Designing a minibinder against the glycine cleavage system transcriptional repressor

The target is the glycine cleavage system transcriptional repressor from Pseudomonadota.

Target sequence: MENYLVVNILAENTNENIRKFSKLAKSSQCNVIDCHFKVMGQYLSAIFLFSGSWNAIAKMENMLAKLENECNIIIQKKRAEIEKLQADYMPYVIDIVGPGHANIMYDITDFIINSNLLIKKISTSTYEASQTGIKMFALHMIVHIPSNSSIATIRGEFTEFCDQFNLDTIMEPLK

Starting binder sequence: DEEEEEEKMRKIRAAFREALELLRQYRRRRAENGGGSSSSEEDSDNSVEILFRIYRAILARFMQ

A model of the two together, with the target as the first chain:
Amino acid sequence: MENYLVVNILAENTNENIRKFSKLAKSSQCNVIDCHFKVMGQYLSAIFLFSGSWNAIAKMENMLAKLENECNIIIQKKRAEIEKLQADYMPYVIDIVGPGHANIMYDITDFIINSNLLIKKISTSTYEASQTGIKMFALHMIVHIPSNSSIATIRGEFTEFCDQFNLDTIMEPLK
Amino acid sequence: DEEEEEEKMRKIRAAFREALELLRQYRRRRAENGGGSSSSEEDSDNSVEILFRIYRAILARFMQ
């Protein structure tokens, strides 16, 4: 019987802390289904999806509790159910670029949600080249599109949305 | 003045659009050559950084 655990970790960005998290993955009798690790300034954040037997997950929960008590690390964990019979859909990559405006993140995500696309991942950043003095915005997104959808219609509507905001976009299948 | 600023913005947007197209072409070539599953997740995390690297190179060509 397969059990799942979602783990979210926030810690100071030190090699010591990185080693501790790597040891969890190494020492566990759980499988690491997914891991995302990101450094943001003096902090690091990691999210894991573990799977395993009930006993393996219980052991992981105990190890995490000990780690949090001993290391001044914030750990949140939650038992999860992974849907096996997902509706048919297609993964797509969306990139959006442009000079950006206030609330651009909300406007983009609101449009995507209202289009019945499932957001799986978002990464964004801004960059200001010294030669121009202008801050540019880039967004990278993975979405799941229902298989019964018209890709051409969605792409057209999304292109028109981006044009309204002086943004450029591409939308391609994820492979 | 105002026309000059619009022309500057148009060039900057064109440079960024070119960077986006080069990133798109890079991804397609990798997919055609049978890219591994590990590269797809790593590319997603690094896509914005790669995009800005390309953009900087294009700007250097246009802006001195």

All structures and binding effects here are computed, not measured.

Q: Binder L23 grazes target D95, while binder R27 forms a salt bridge with D95 and a hydrogen bond to target H140. Do the swaps L23H and R27P cost any binding?

A: Yes, predicted binding falls sharply, and no reliable pose emerges. Proline cannot make arginine's bonds and probably disrupts the first helix, though histidine may share the blame. The starting design remains the template, the best design so far.

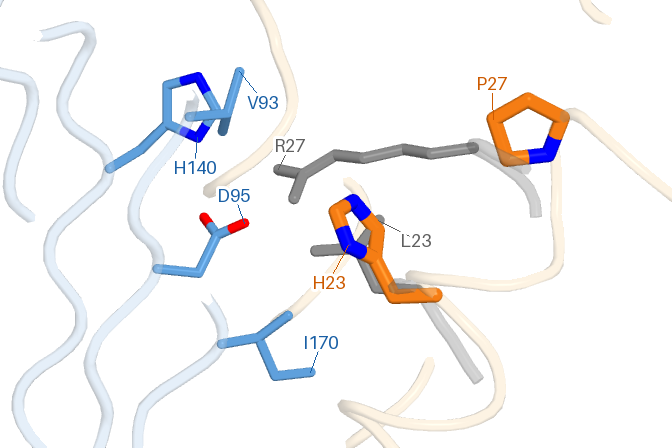
L23H and R27P near target D95 and H140, with old side chains gray, new ones orange and target residues blue. Each close-up shows one of several predicted models, with close polar atoms joined by dashes; the text goes by what most predictions agree on, which may be fewer bonds.

Q: Binder R17, in the first helix, makes a salt bridge with target D168. Is the R17Q variant tighter or looser than the template?

A: Looser, by prediction, with an uncertain placement. Glutamine is polar but neutral, so the positive charge probably matters.

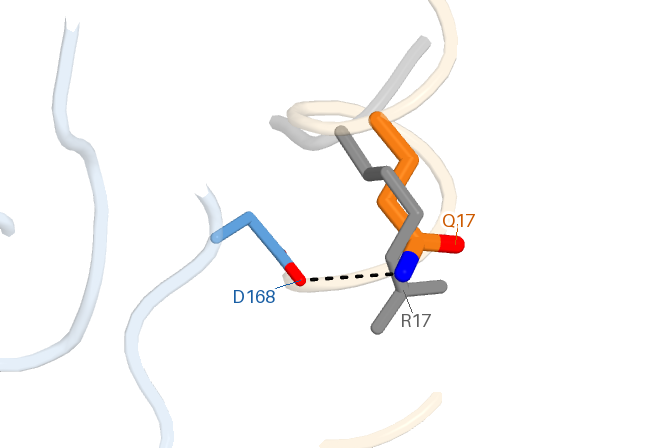
R17Q beside target D168.

Q: Binder M9 rests on target I134, and binder R28 pairs with target E172. M9V with R28H: keep or toss?

A: Toss; computed binding is far worse, with no dependable pose. Both replacements are shorter and histidine is mostly uncharged, so either end of the first helix could lose its hold.

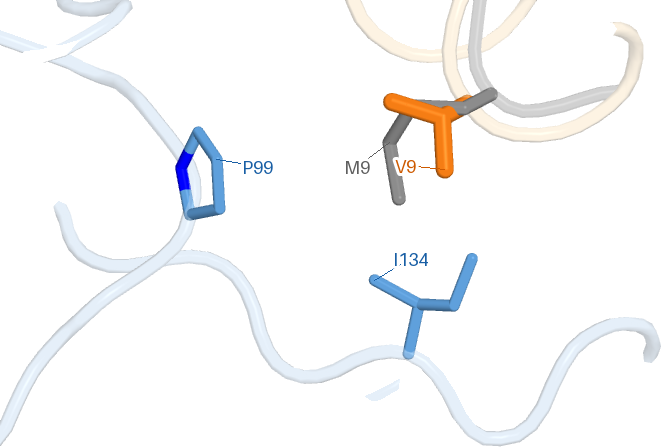
M9V near target P99 and I134.

Q: Binder F16 lies against target V97, M136 and F137, while E41 in the binder's loop has no lasting contact. What happens with F16M and E41D?

A: Predicted binding stays put, as does the template. M16 still meets target V97 and M136, and D41 remains free. Elsewhere, binder L51 gains target V97 and binder R13 loses target N166. The aromatic ring seems dispensable.

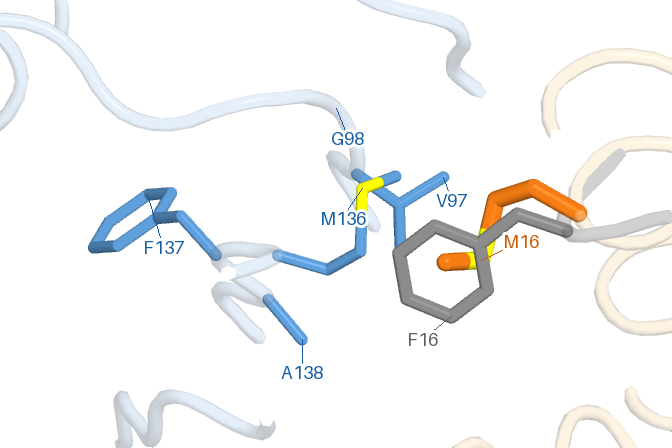
F16M among target V97, M136 and F137.

Q: Binder M9 touches target I134, and binder R13 bonds to target D168 and the N166 backbone. Do M9L and R13M cost binding?

A: Yes, the predicted loss is large, and the new contacts cannot be trusted. Removing arginine's charge and hydrogen bond is a plausible cause, but this step does not separate the swaps.

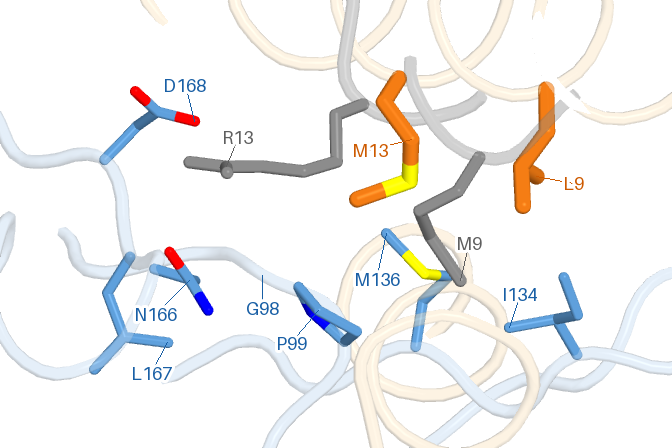
M9L and R13M laid onto the earlier design's pose, near target I134, N166 and D168.

Q: Binder S44, in the second helix, hydrogen-bonds to target H140. Is the S44D variant tighter or looser?

A: Neither; modelled affinity roughly matches the template, which keeps serine. Aspartate only brushes target K121, H140 and L174, suggesting that the hydrogen bond contributes little.

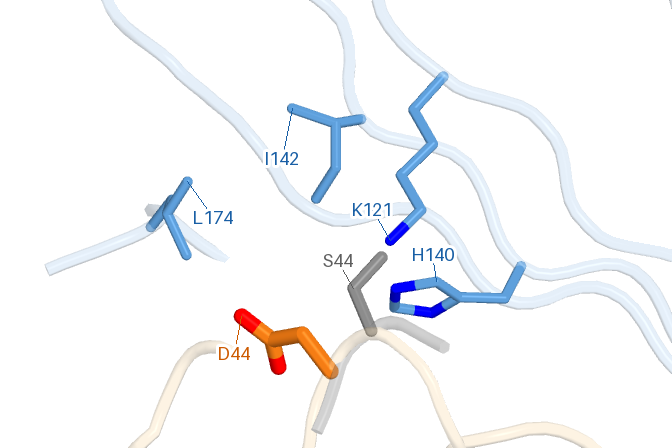
S44D near target K121, H140 and L174.

Q: Binder R17 pairs with target D168, and binder F52 covers target S125, T126, Y127 and A138. R17Q with F52T: keep or toss?

A: Toss; predicted binding worsens and the pose is unresolved. R17Q already hurts alone, so the effect of the small threonine is unclear.

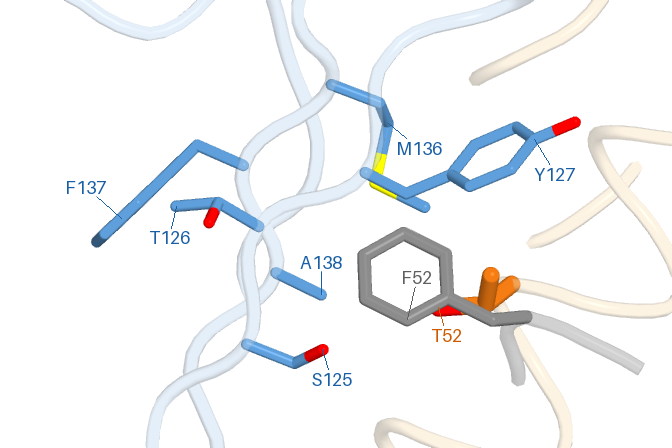
F52T beside target S125, T126, Y127 and A138.

Q: Binder V48, in the second helix, sits against target strand residues S123, S125 and A138. What happens to binding with V48N?

A: Predicted binding increases, and V48N enters the template. Asparagine keeps the contacts with target S125 and A138 and hydrogen-bonds to the S123 backbone. Binder S47 also gains a hydrogen bond to target H140. An amide probably suits this polar patch because it can bond where valine only fills space.

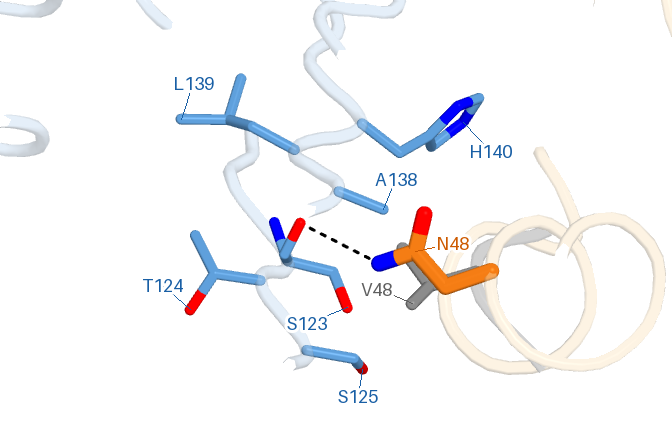
V48N among target S123, S125, A138 and H140.

Q: Binder N48 now bonds to the backbone of target S123, and binder F52 covers target S125 to Y127 and A138. Do N48R and F52Y cost binding?

A: Yes, a great deal in the prediction, which yields no convincing pose. The long arginine or the added hydroxyl may fit poorly against the strands.

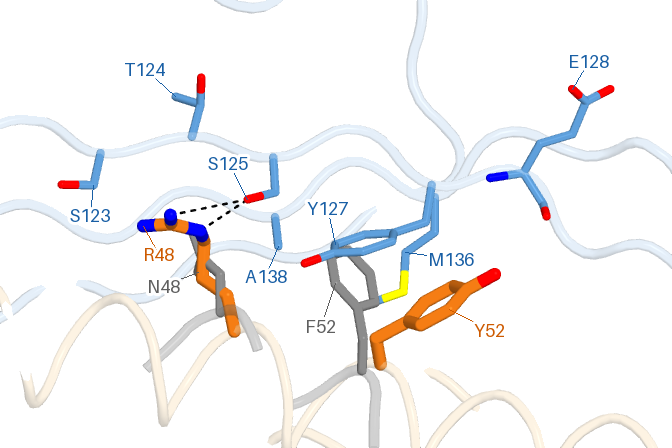
N48R and F52Y near target S123, S125, Y127 and A138.

Q: Binder L51, in the second helix, only skims target V97 and A138. Is the L51A variant tighter or looser?

A: Far looser, as computed, with no settled placement. Such light contacts do not explain the loss. Leucine may fill space between the binder's helices and the target that alanine leaves empty.

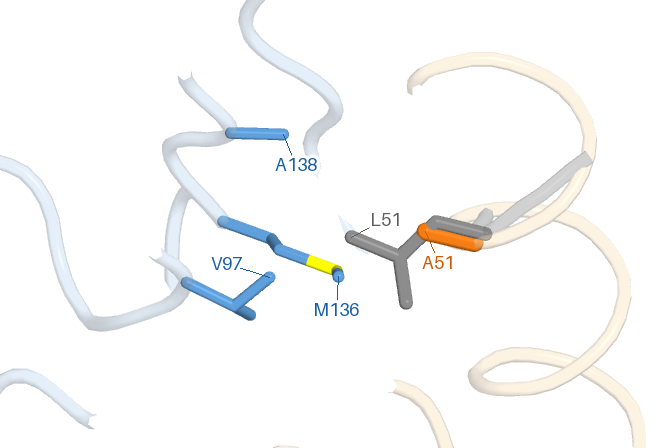
L51A near target V97, M136 and A138.

Q: In the current template, binder F16 touches target V97, G98 and M136. F16N: keep or toss?

A: Keep; predicted binding improves, making this the template. N16 stays against target V97 and hydrogen-bonds to target D168. Binder R13 gains a salt bridge with target D163 while losing its bond to the target's N166 backbone. Since methionine at position 16 made little difference in an earlier pairing, the gain plausibly comes from the new polar bonds more than from removing the ring.

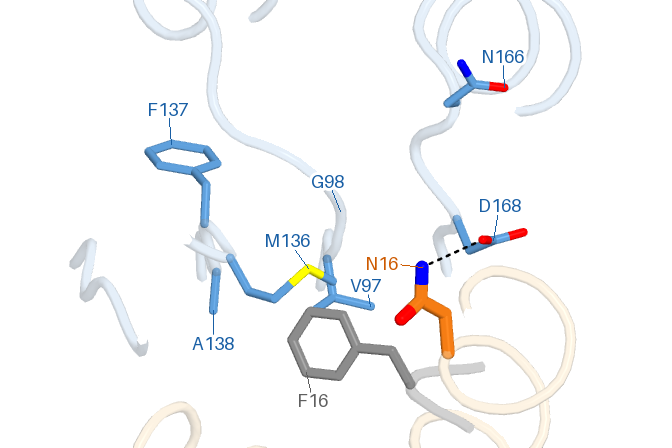
F16N among target V97, M136, N166 and D168.

Q: Binder S44 still hydrogen-bonds to target H140. What happens if S44D is introduced on this template?

A: Computed binding again stays about level, and serine is retained. Aspartate has no persistent target contact, another sign that this bond is expendable.

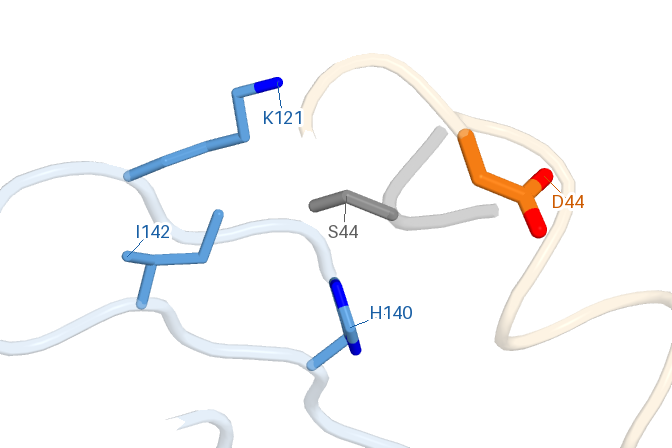
S44D near target K121, H140 and I142.

Q: Binder K8, early in the first helix, touches target T132 and hydrogen-bonds to its backbone. Does K8I cost anything?

A: No, binding is expected to hold, and the template is unchanged. Isoleucine makes only glancing contact with target T132, so the bond at this edge seems to add little.

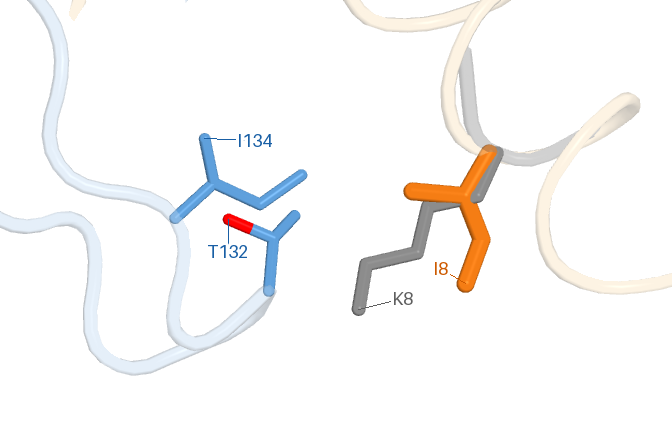
K8I beside target T132 and I134.

Q: Binder loop residue S40 lightly touches target L174 and K175. Is the S40N variant tighter or looser?

A: Neither, by prediction, so S40 stays. Asparagine hydrogen-bonds to the backbone of target K175, but an exposed bond between loops may do little more than replace one to water.

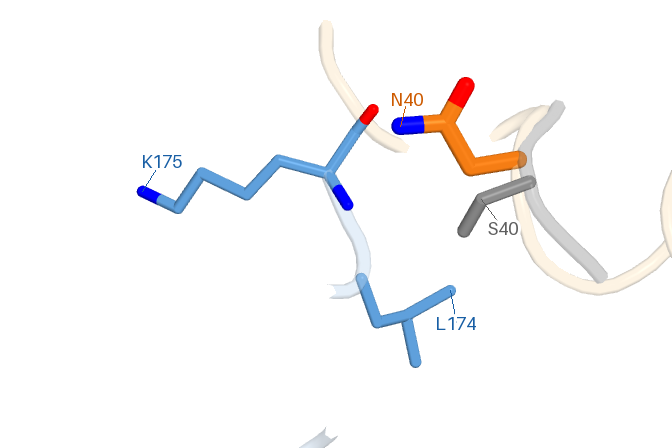
S40N beside target L174 and K175.

Q: The same binder serine, at the fringe of target L174 and K175, becomes tyrosine. S40Y: keep or toss?

A: Either; modelled binding is about the same, and the swap is not carried forward. The ring lies against target I142 and L174, but restraining a flexible loop may offset that benefit.

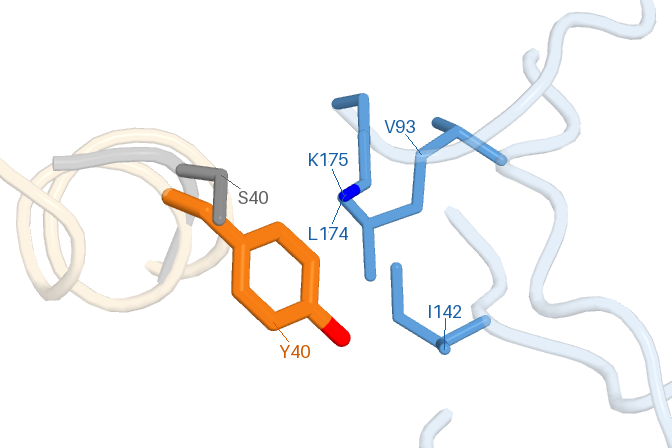
S40Y near target I142, L174 and K175.

Q: Binder F52 contacts target S125, T126, Y127, M136 and A138, while binder F62, late in the second helix, has no stable target partner. What happens with F52L and F62L?

A: Predicted binding increases, and both swaps join the template. L52 keeps those contacts except Y127, and L62 stays off the target. Binder N16 gains a bond to the target's N166 backbone, binder I12 reaches target P99, and binder K8 leaves target T132. The smaller leucines may let the helices settle better, though neither can be credited alone.

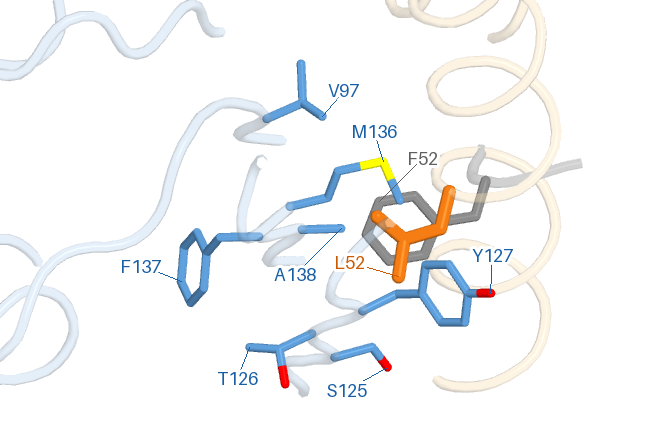
F52L among target S125, T126, Y127, M136 and A138.

Q: Binder R24 rests on target I170 and pairs with target E172, while binder N48 bonds to the backbone of target S123 and H140. Do R24K and N48R cost binding?

A: Yes, computed binding drops. K24 keeps target I170 but loses the salt bridge. R48 hydrogen-bonds to target S123 and S125, but gives up the backbone bonds and brings its positive charge near target K38. Either change could explain the loss.

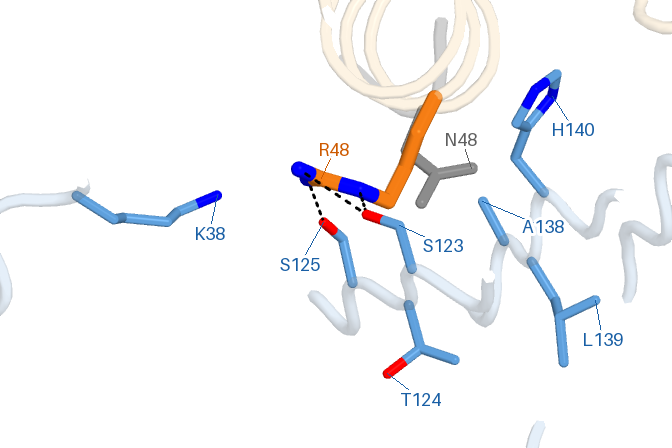
N48R near target K38, S123, S125 and H140.

Q: Binder R13 touches target N166 and forms salt bridges with target D163 and D168. Is the R13Y variant tighter or looser?

A: Much looser in the prediction, with no trustworthy pose. Neutral tyrosine cannot form those salt bridges, which suggests that this acidic patch needs a positive partner.

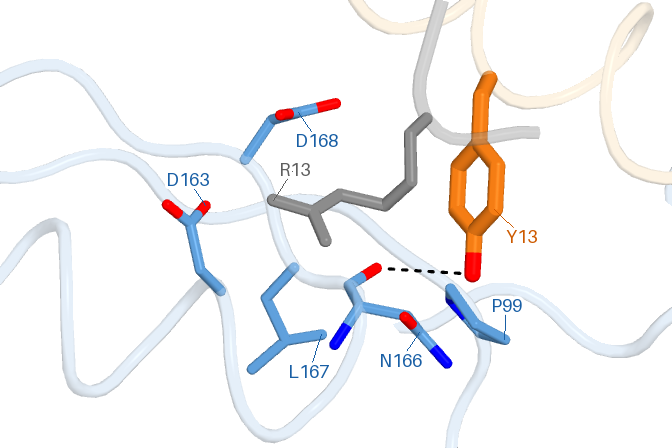
R13Y near target D163, N166 and D168.

The best design overall carries F16N, V48N, F52L and F62L. It is predicted to bind far better than the start, and its interface is modelled with confidence.

Final binder sequence: DEEEEEEKMRKIRAANREALELLRQYRRRRAENGGGSSSSEEDSDNSNEILLRIYRAILARLMQ

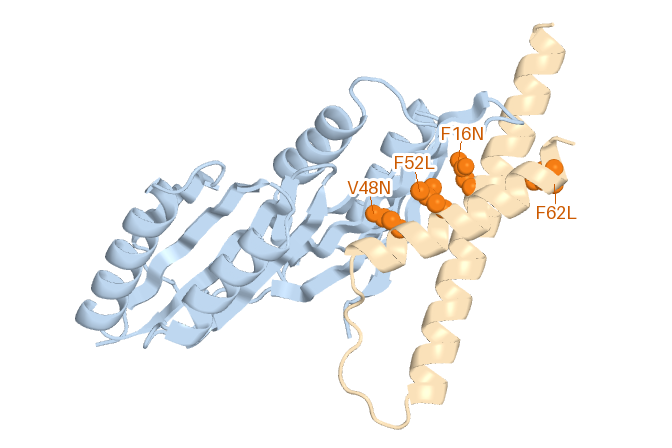
The final complex, with the target pale blue, the binder pale orange and side chains that differ from the start as orange spheres.

The predictions favor a first helix that presents arginines to the target's acidic residues: binder R13 to D163 and D168, R17 to D168, R24 to E172 and R27 to D95. Single swaps support R13 and R17, while the evidence for R24 and R27 comes from paired swaps. They also favor asparagine at binder positions 16 and 48, where a compact amide can both pack and hydrogen-bond to target side chains and backbone.

Nonpolar packing accompanies these bonds, with binder L20, L51, L52 and Y55 covering the target strands around V97, M136 and A138. Leucine is strongly favored over alanine at 51, and leucine at 52 does well together with L62. Binder positions 8, 40 and 44 tolerate the swaps tried without gain. The predictions argue against neutralizing the interface arginines or shrinking L51 and, less certainly because the swaps came in pairs, against proline in the first helix or arginine at 48 near target K38.